Researcher: The target is a GNAT family N-acetyltransferase from Pseudomonadota: MTLLTPYRPEQRERVLALSLHEAQQPYVAPMAQTLAELHPRLSAHLIGHGEQIAGFFLIDRDYAQRYPFASADSVGLRSFFVDQRFQGMGLAKRSLQALPAYLQAQGMAATAVFLTVNCKNAAAIPLYRQCGFADTGELYLGGGYGPQHIMRLAL

The starting antibody Fv is: VH: EVQLLESGGGLVQPGGSLRLSCAASGFTFSESLISWVRQAPGKGLEWVSSILDDGTYIYYADSVKGRFTISRDNSKNTLYLQMNSLRAEDTAVYYCARLRLVTPDRYGGEMVWGQGTTVTVSS VL: QAVLTQPASLSASPGASASLTCTLRSGISVGQRYIYWYQQKPGSPPQYLLRYLSDSLKQQGSGVPSRFSGSKDASANAGILLISGLQSEDEADYYCMILQSFRAVFGGGTKLTVL

Predicted starting complex, target first:
Amino acid sequence: MTLLTPYRPEQRERVLALSLHEAQQPYVAPMAQTLAELHPRLSAHLIGHGEQIAGFFLIDRDYAQRYPFASADSVGLRSFFVDQRFQGMGLAKRSLQALPAYLQAQGMAATAVFLTVNCKNAAAIPLYRQCGFADTGELYLGGGYGPQHIMRLAL
Amino acid sequence: EVQLLESGGGLVQPGGSLRLSCAASGFTFSESLISWVRQAPGKGLEWVSSILDDGTYIYYADSVKGRFTISRDNSKNTLYLQMNSLRAEDTAVYYCARLRLVTPDRYGGEMVWGQGTTVTVSS
Amino acid sequence: QAVLTQPASLSASPGASASLTCTLRSGISVGQRYIYWYQQKPGSPPQYLLRYLSDSLKQQGSGVPSRFSGSKDASANAGILLISGLQSEDEADYYCMILQSFRAVFGGGTKLTVL
Repeated sequence: MTLLTPYRPEQRERVLALSLHEAQQPYVAPMAQTLAELHPRLSAHLIGHGEQIAGFFLIDRDYAQRYPFASADSVGLRSFFVDQRFQGMGLAKRSLQALPAYLQAQGMAATAVFLTVNCKNAAAIPLYRQCGFADTGELYLGGGYGPQHIMRLAL
Repeated sequence: EVQLLESGGGLVQPGGSLRLSCAASGFTFSESLISWVRQAPGKGLEWVSSILDDGTYIYYADSVKGRFTISRDNSKNTLYLQMNSLRAEDTAVYYCARLRLVTPDRYGGEMVWGQGTTVTVSS
Repeated sequence: QAVLTQPASLSASPGASASLTCTLRSGISVGQRYIYWYQQKPGSPPQYLLRYLSDSLKQQGSGVPSRFSGSKDASANAGILLISGLQSEDEADYYCMILQSFRAVFGGGTKLTVL
């Protein structure tokens, strides 16, 4: 299994078995809800480790239609996490570093990736920054989860 | 319509204390990041402190940390800066300002500065 | 080393253009963040002019004339405030600002003289 691959519906039960570190759970929606919301412009993707599914993320090609802070030619990175059993192995960092080439290989002609991250998420913010995401300086309050940093990666 | 009005400046001796107020109107105070910015005579702008809406997110410049305390009173739509152990280098005009837009923007998208209140620390 | 560096002064003639630079120190990329610009006239508080991240991510302040615009010079790691068609009322101090996490950082300011 390569590091990053598209989700396929036959993998549903394996994806539902993914678990988060307790500190990360407030920042990620329930997986069954996330999978029910997929459509052609909101795709799911997997992080692999050997033959195992080790993590998950969404690419939202309609992100700018929902979020006025995003440029029209961007995609959103949503629900990014690594399963608790695979944390501390550098998979999240390697996945984010591989993301630009992966998106290009998937035919996603985007000029930027946007994400929001809860301002209290002390683990995720430094990780995104280390991987080339920059804080735009704006905050997002519309999610009902308190203030979030709006971060951007130029592609 | 969005307005910020500072008060409480004055002359104080080194080591003294002063409390500045910033009255806000024309926007939802609890959803705003409001900052104190100061300007010494003939000098540039220096960020001092910020507070976001519920007071959960409070930040200070290193030059004032431990001496200044930012707080707010939602019932009065008022921000405060308690300044203790004042030094000559704290002499400045102190501005209350909204320096950052947020999304969704319920306040008309305006960044606004108050008129400032003068603090003089002199023996 | 200062986080943001601005030239202390700049002079230009009425009707000409002025290009005010705001250079970010090494390790902080200009290309990934908003650069905010403020104008301050003597005896008055600063006033917001505009912010600029890219041509698709920019905002003009309310009532700010279109002759004020933002851009970036990536090779110099600098934000740029361009003022075209200079008028006497444009004589002022100009500050750039960035946000680092929850902290605001201002440049030292540029005094623009219109002669």

Modeller: All structures and binding outcomes here are computed predictions, not experimental measurements.

Researcher: Numbering sequentially along each chain, with H: for heavy, L: for light and no prefix for the target, what does L:Q32N do?

Modeller: L:Q32, in CDR-L1, rests against A134. The change is expected to help, and this candidate becomes the parent. Asparagine hydrogen-bonds to R152 and the A154 backbone, so the shorter amide probably fits this strand better.

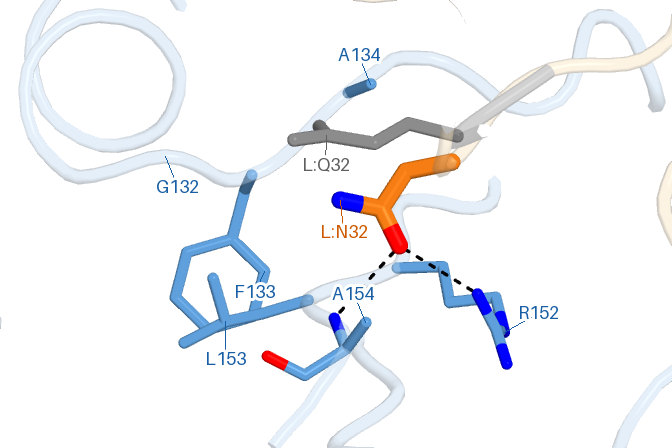
L:Q32N near A134, R152 and A154, with the old side chain gray, the new one orange and target residues blue. Throughout, dashed lines are the polar contacts of just the one model drawn; only those that persist from model to model count as bonds in the text.

Researcher: And L:Y34A?

Modeller: L:Y34 lies against T136 and E138, sharing a backbone hydrogen bond with T136. The modelled interaction gets much weaker, and no reliable pose emerges. Alanine could still make that bond, which suggests the ring's packing is what matters.

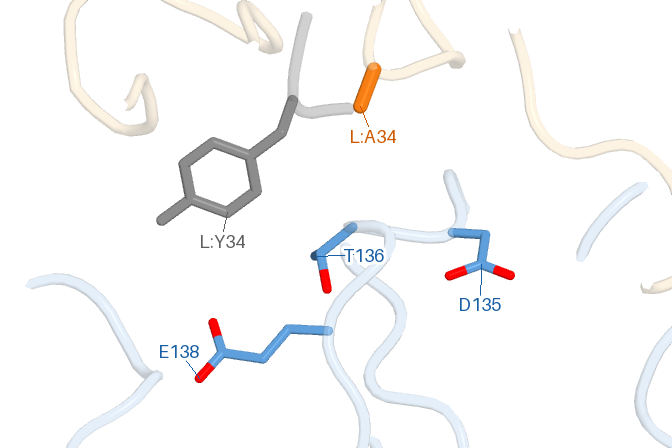
L:Y34A beside T136 and E138.

Researcher: What about H:L33R?

Modeller: This CDR-H1 leucine only grazes L139. Arginine is predicted to be very harmful, leaving the binder's placement uncertain. A long, charged side chain may be hard to accommodate beside that nonpolar residue.

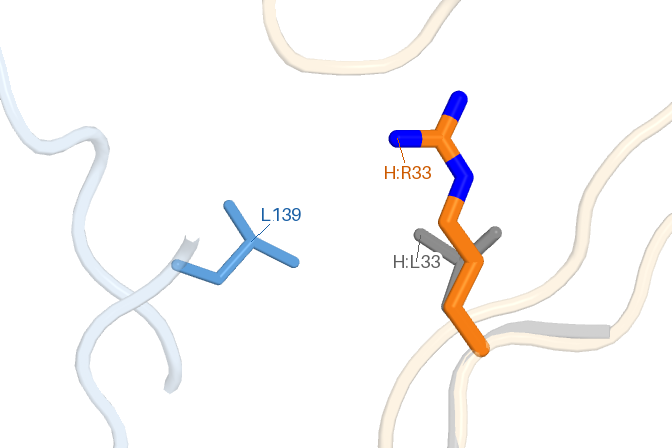
H:L33R near L139, overlaid on the parent's pose.

Researcher: How does L:L53I compare?

Modeller: L:L53, in CDR-L2, contacts T136 and R152. The change is predicted to be harmless but no improvement, so the parent stays. Isoleucine keeps both contacts, presumably because it is similarly sized and nonpolar.

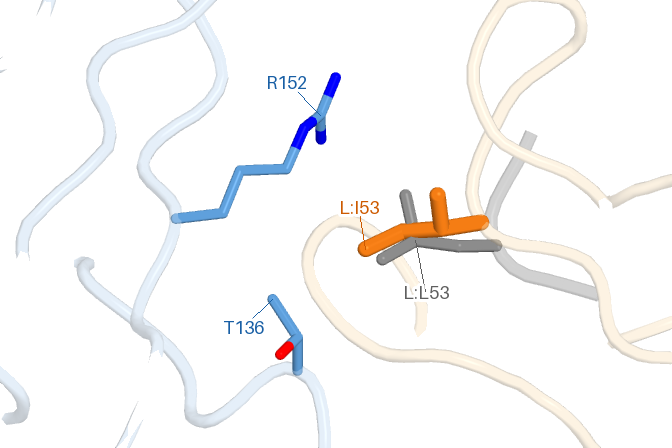
L:L53I beside T136 and R152.

Researcher: What happens with H:T103S+L:S56D+L:S101D?

Modeller: H:T103, in CDR-H3, touches P68, F69 and Y140, and its backbone pairs with L139 and L141. L:S56 brushes S71, while L:S101 skims R129, D135 and H149. This candidate is a poorer predicted binder. H:S103 keeps the backbone bonds but loses the packing, L:D56 stays marginal, and L:D101 gains a salt bridge to R129. Lost packing may outweigh the gains, though the changes cannot be judged separately.

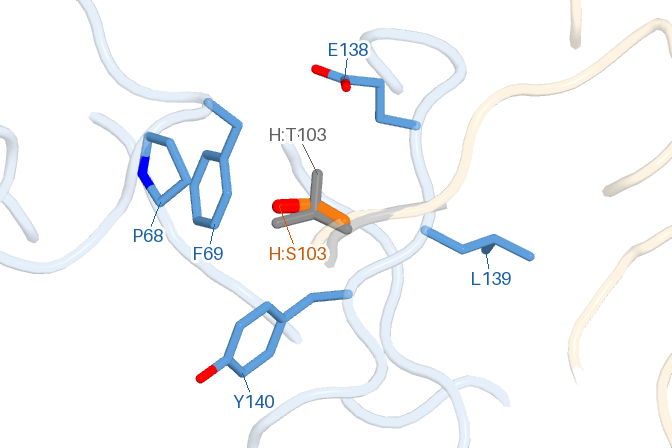
H:T103S near P68, F69 and Y140.

Researcher: And H:Y57Q?

Modeller: This CDR-H2 tyrosine covers C119, K120 and P147. Replacing it is expected to hurt. Glutamine retains only K120, probably because it lacks the ring's broad surface.

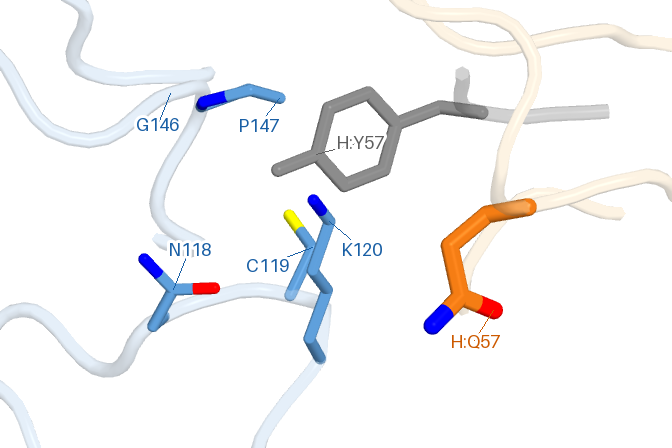
H:Y57Q with C119, K120 and P147.

Researcher: What does L:S101N do?

Modeller: The serine, in CDR-L3, lightly touches R129, D135 and H149. The modelled interaction gets weaker. Asparagine merely brushes R129, and such faint contacts do not explain the difference.

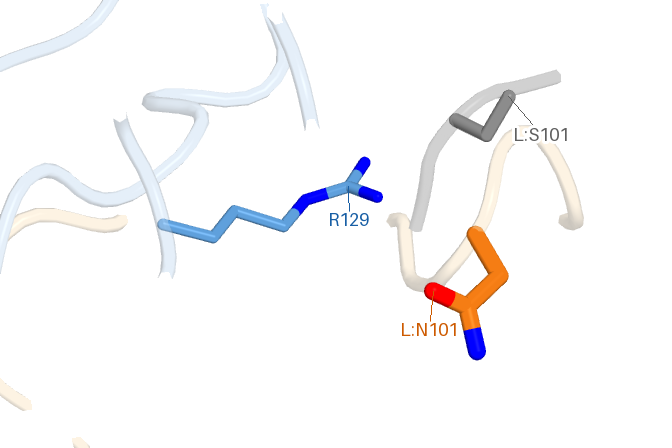
L:S101N near R129, with the parent overlaid on the candidate's pose.

Researcher: How about H:T103L?

Modeller: The threonine sits against P68, F69 and Y140. Leucine gives a far better predicted binder, which becomes the parent. It keeps the backbone bonds to L139 and L141 and contacts F69 and E138. In this pose, a larger nonpolar side chain plausibly fills the space beside F69 better.

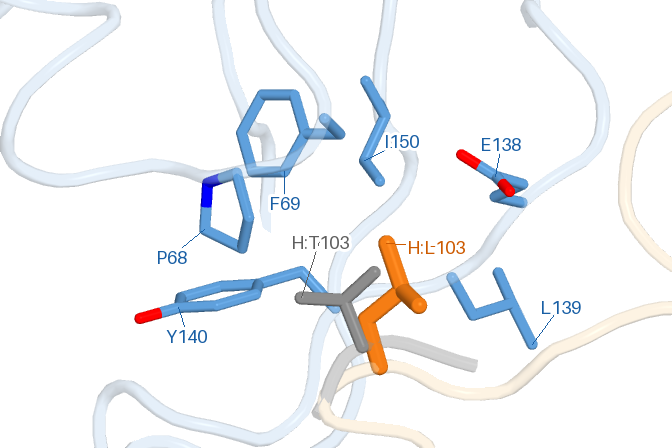
H:T103L among F69, E138 and Y140.

Researcher: What comes of H:I34M+H:L103T+L:L99R?

Modeller: H:I34 has no persistent target contact, H:L103 meets F69 and E138, and L:L99 touches G137. Together the changes are expected to help, and all three enter the parent. The pose shifts: L:R99 reaches G137 and E138, H:M34 stays off the target, and the restored H:T103 makes only glancing contact. H:V102 now meets F69 and supplies the backbone bonds to L139 and L141. Arginine may suit the acidic E138, but no single change can take the credit.

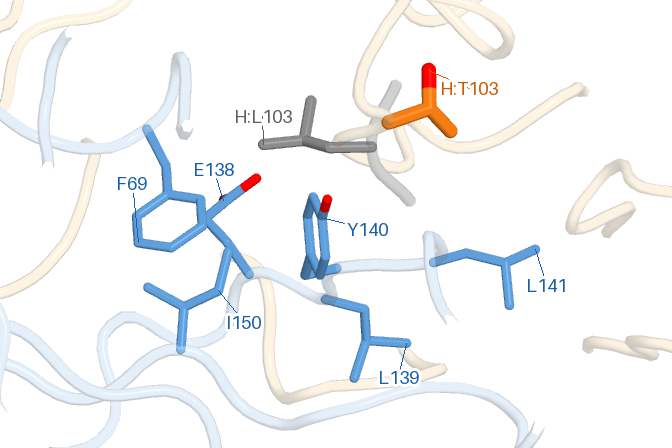
H:L103T near F69, E138 and L141.

Researcher: And H:L33I+L:R33I+L:Q100V?

Modeller: H:L33 skims L139, L:R33 leans on T136, and L:Q100 grazes G137. The combination is predicted to be very harmful and yields no dependable pose. All three new side chains branch near the backbone and might distort their loops, but the cause is unresolved.

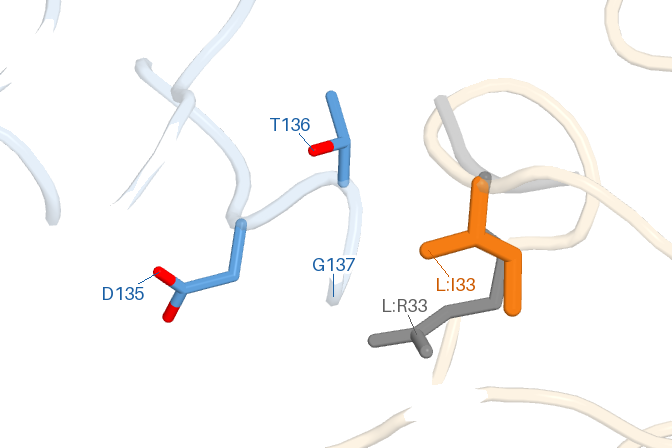
L:R33I near T136, overlaid on the parent's pose.

Researcher: What about L:Y36L+L:S56R+L:S101Y?

Modeller: L:Y36 hydrogen-bonds to E138, and L:S56 brushes S71 and D73. In this parent, L:S101 bonds to H149 and, backbone to backbone, G137. The modelled interaction gets far weaker, with no trustworthy arrangement. Losing the bonds to E138 and H149 could contribute, as could the added bulk.

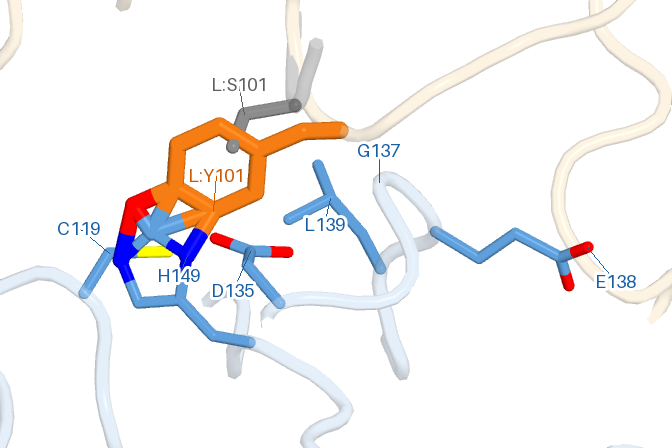
L:S101Y near D135, G137 and H149.

Researcher: How does L:L57W fare?

Modeller: This CDR-L2 leucine nestles against S71 and F114. Tryptophan is expected to hurt badly. The binder cannot be placed with confidence, perhaps because the large indole does not fit there.

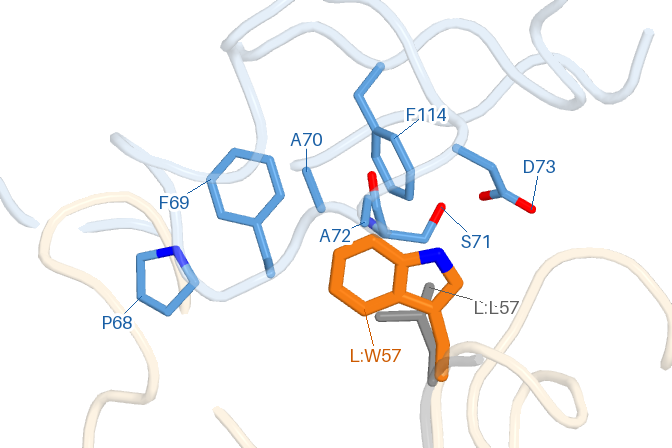
L:L57W near S71 and F114, overlaid on the parent's pose.

Researcher: And H:L101P?

Modeller: H:L101 lies across L139 and L141. Proline makes a poorer predicted binder. It keeps only L141, while H:V102 loses Y140 and H:P104 loses G142, suggesting that its constrained backbone disturbs the neighbouring loop.

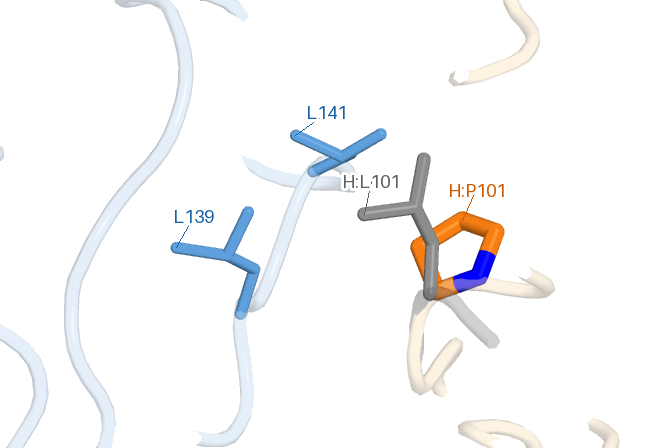
H:L101P beside L139 and L141.

Researcher: What does H:V102F do?

Modeller: The valine contacts P68, F69, Y140 and I150. Predicted binding is about the same, so the parent keeps valine. Phenylalanine preserves those contacts and the backbone bonds and adds E138, which also forms a salt bridge with L:R99. The site apparently tolerates extra bulk without rewarding it.

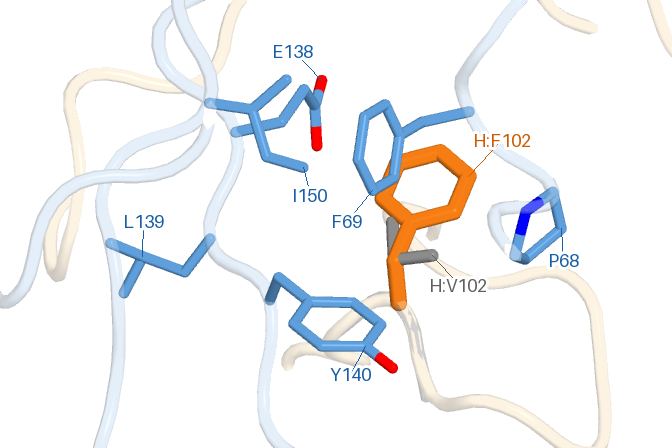
H:V102F among P68, F69, Y140 and I150.

Researcher: What about H:T103P?

Modeller: The threonine now only skims P68, Y140 and L141. Proline is predicted to be very harmful. It has no lasting contact, H:L101 loses L139, and H:V102 loses both F69 and its backbone bond to L139. Proline probably bends CDR-H3 out of register, and new contacts from H:Y107 do not compensate.

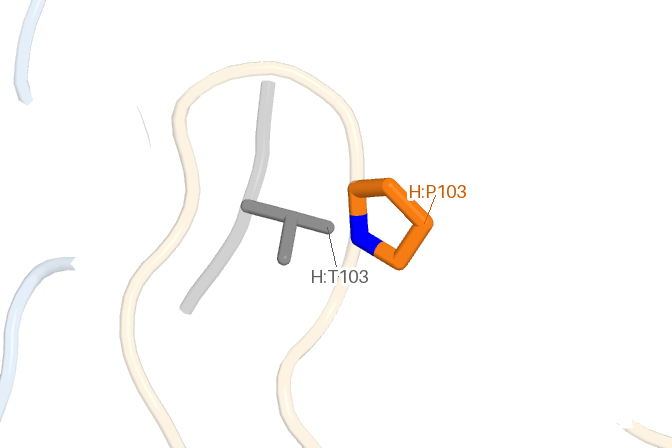
H:T103P, with the parent overlaid on the candidate's pose and no target residue near enough to draw.

Researcher: And H:T103N+L:R33S+L:S101Y?

Modeller: H:T103 has those same light contacts, L:R33 rests on T136, and L:S101 bonds to G137 and H149. This is a much poorer predicted binder. H:N103 remains peripheral, L:S33 loses T136, and L:R99 loses G137. L:Y101 keeps the backbone bond to G137 and hydrogen-bonds to R129 and D135. The lost packing may outweigh these new bonds, but the individual effects are unknown.

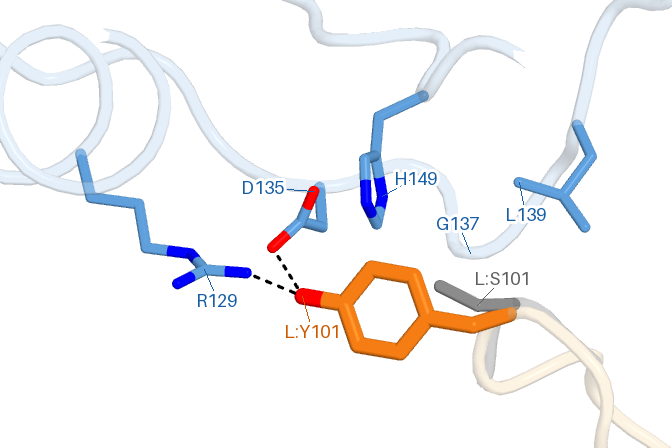
L:S101Y with R129, D135 and H149.

Researcher: Which candidate ranks highest overall?

Modeller: The one carrying L:Q32N+H:I34M+L:L99R, a far better predicted binder than the start, with a confidently modelled interface: VH: EVQLLESGGGLVQPGGSLRLSCAASGFTFSESLMSWVRQAPGKGLEWVSSILDDGTYIYYADSVKGRFTISRDNSKNTLYLQMNSLRAEDTAVYYCARLRLVTPDRYGGEMVWGQGTTVTVSS VL: QAVLTQPASLSASPGASASLTCTLRSGISVGNRYIYWYQQKPGSPPQYLLRYLSDSLKQQGSGVPSRFSGSKDASANAGILLISGLQSEDEADYYCMIRQSFRAVFGGGTKLTVL

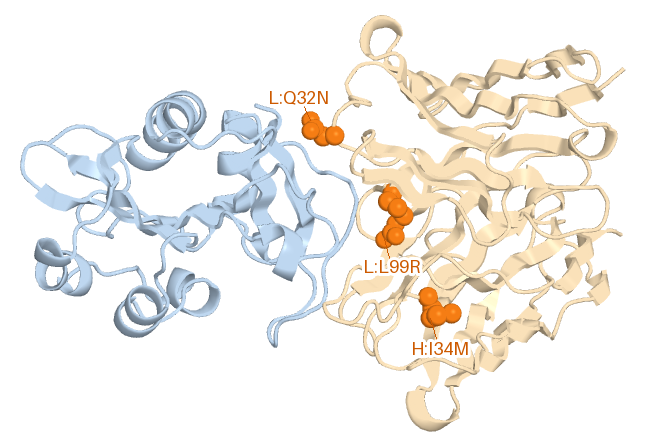
The whole complex, with the target pale blue, the binder pale orange and side chains that differ from the start as orange spheres.

Researcher: What does this target want from a binder?

Modeller: The predictions favor a grip on the target loop from T136 to G142. CDR-H3 pairs with its backbone and supplies nonpolar side chains: H:L101 against L139 and L141, and valine or phenylalanine at H:102 beside F69. Polar partners surround E138, with a salt bridge from H:R100, a hydrogen bond from L:Y36, and L:R99 alongside.

Around that core, they favor a short amide at L:32 for R152, aromatic rings at L:34 and H:57, medium aliphatic side chains at L:53 and L:57, and a small serine at L:101. They disfavor proline at H:101 or H:103, arginine at H:33 and tryptophan at L:57. Even a residue that hardly meets the target can matter greatly to predicted binding.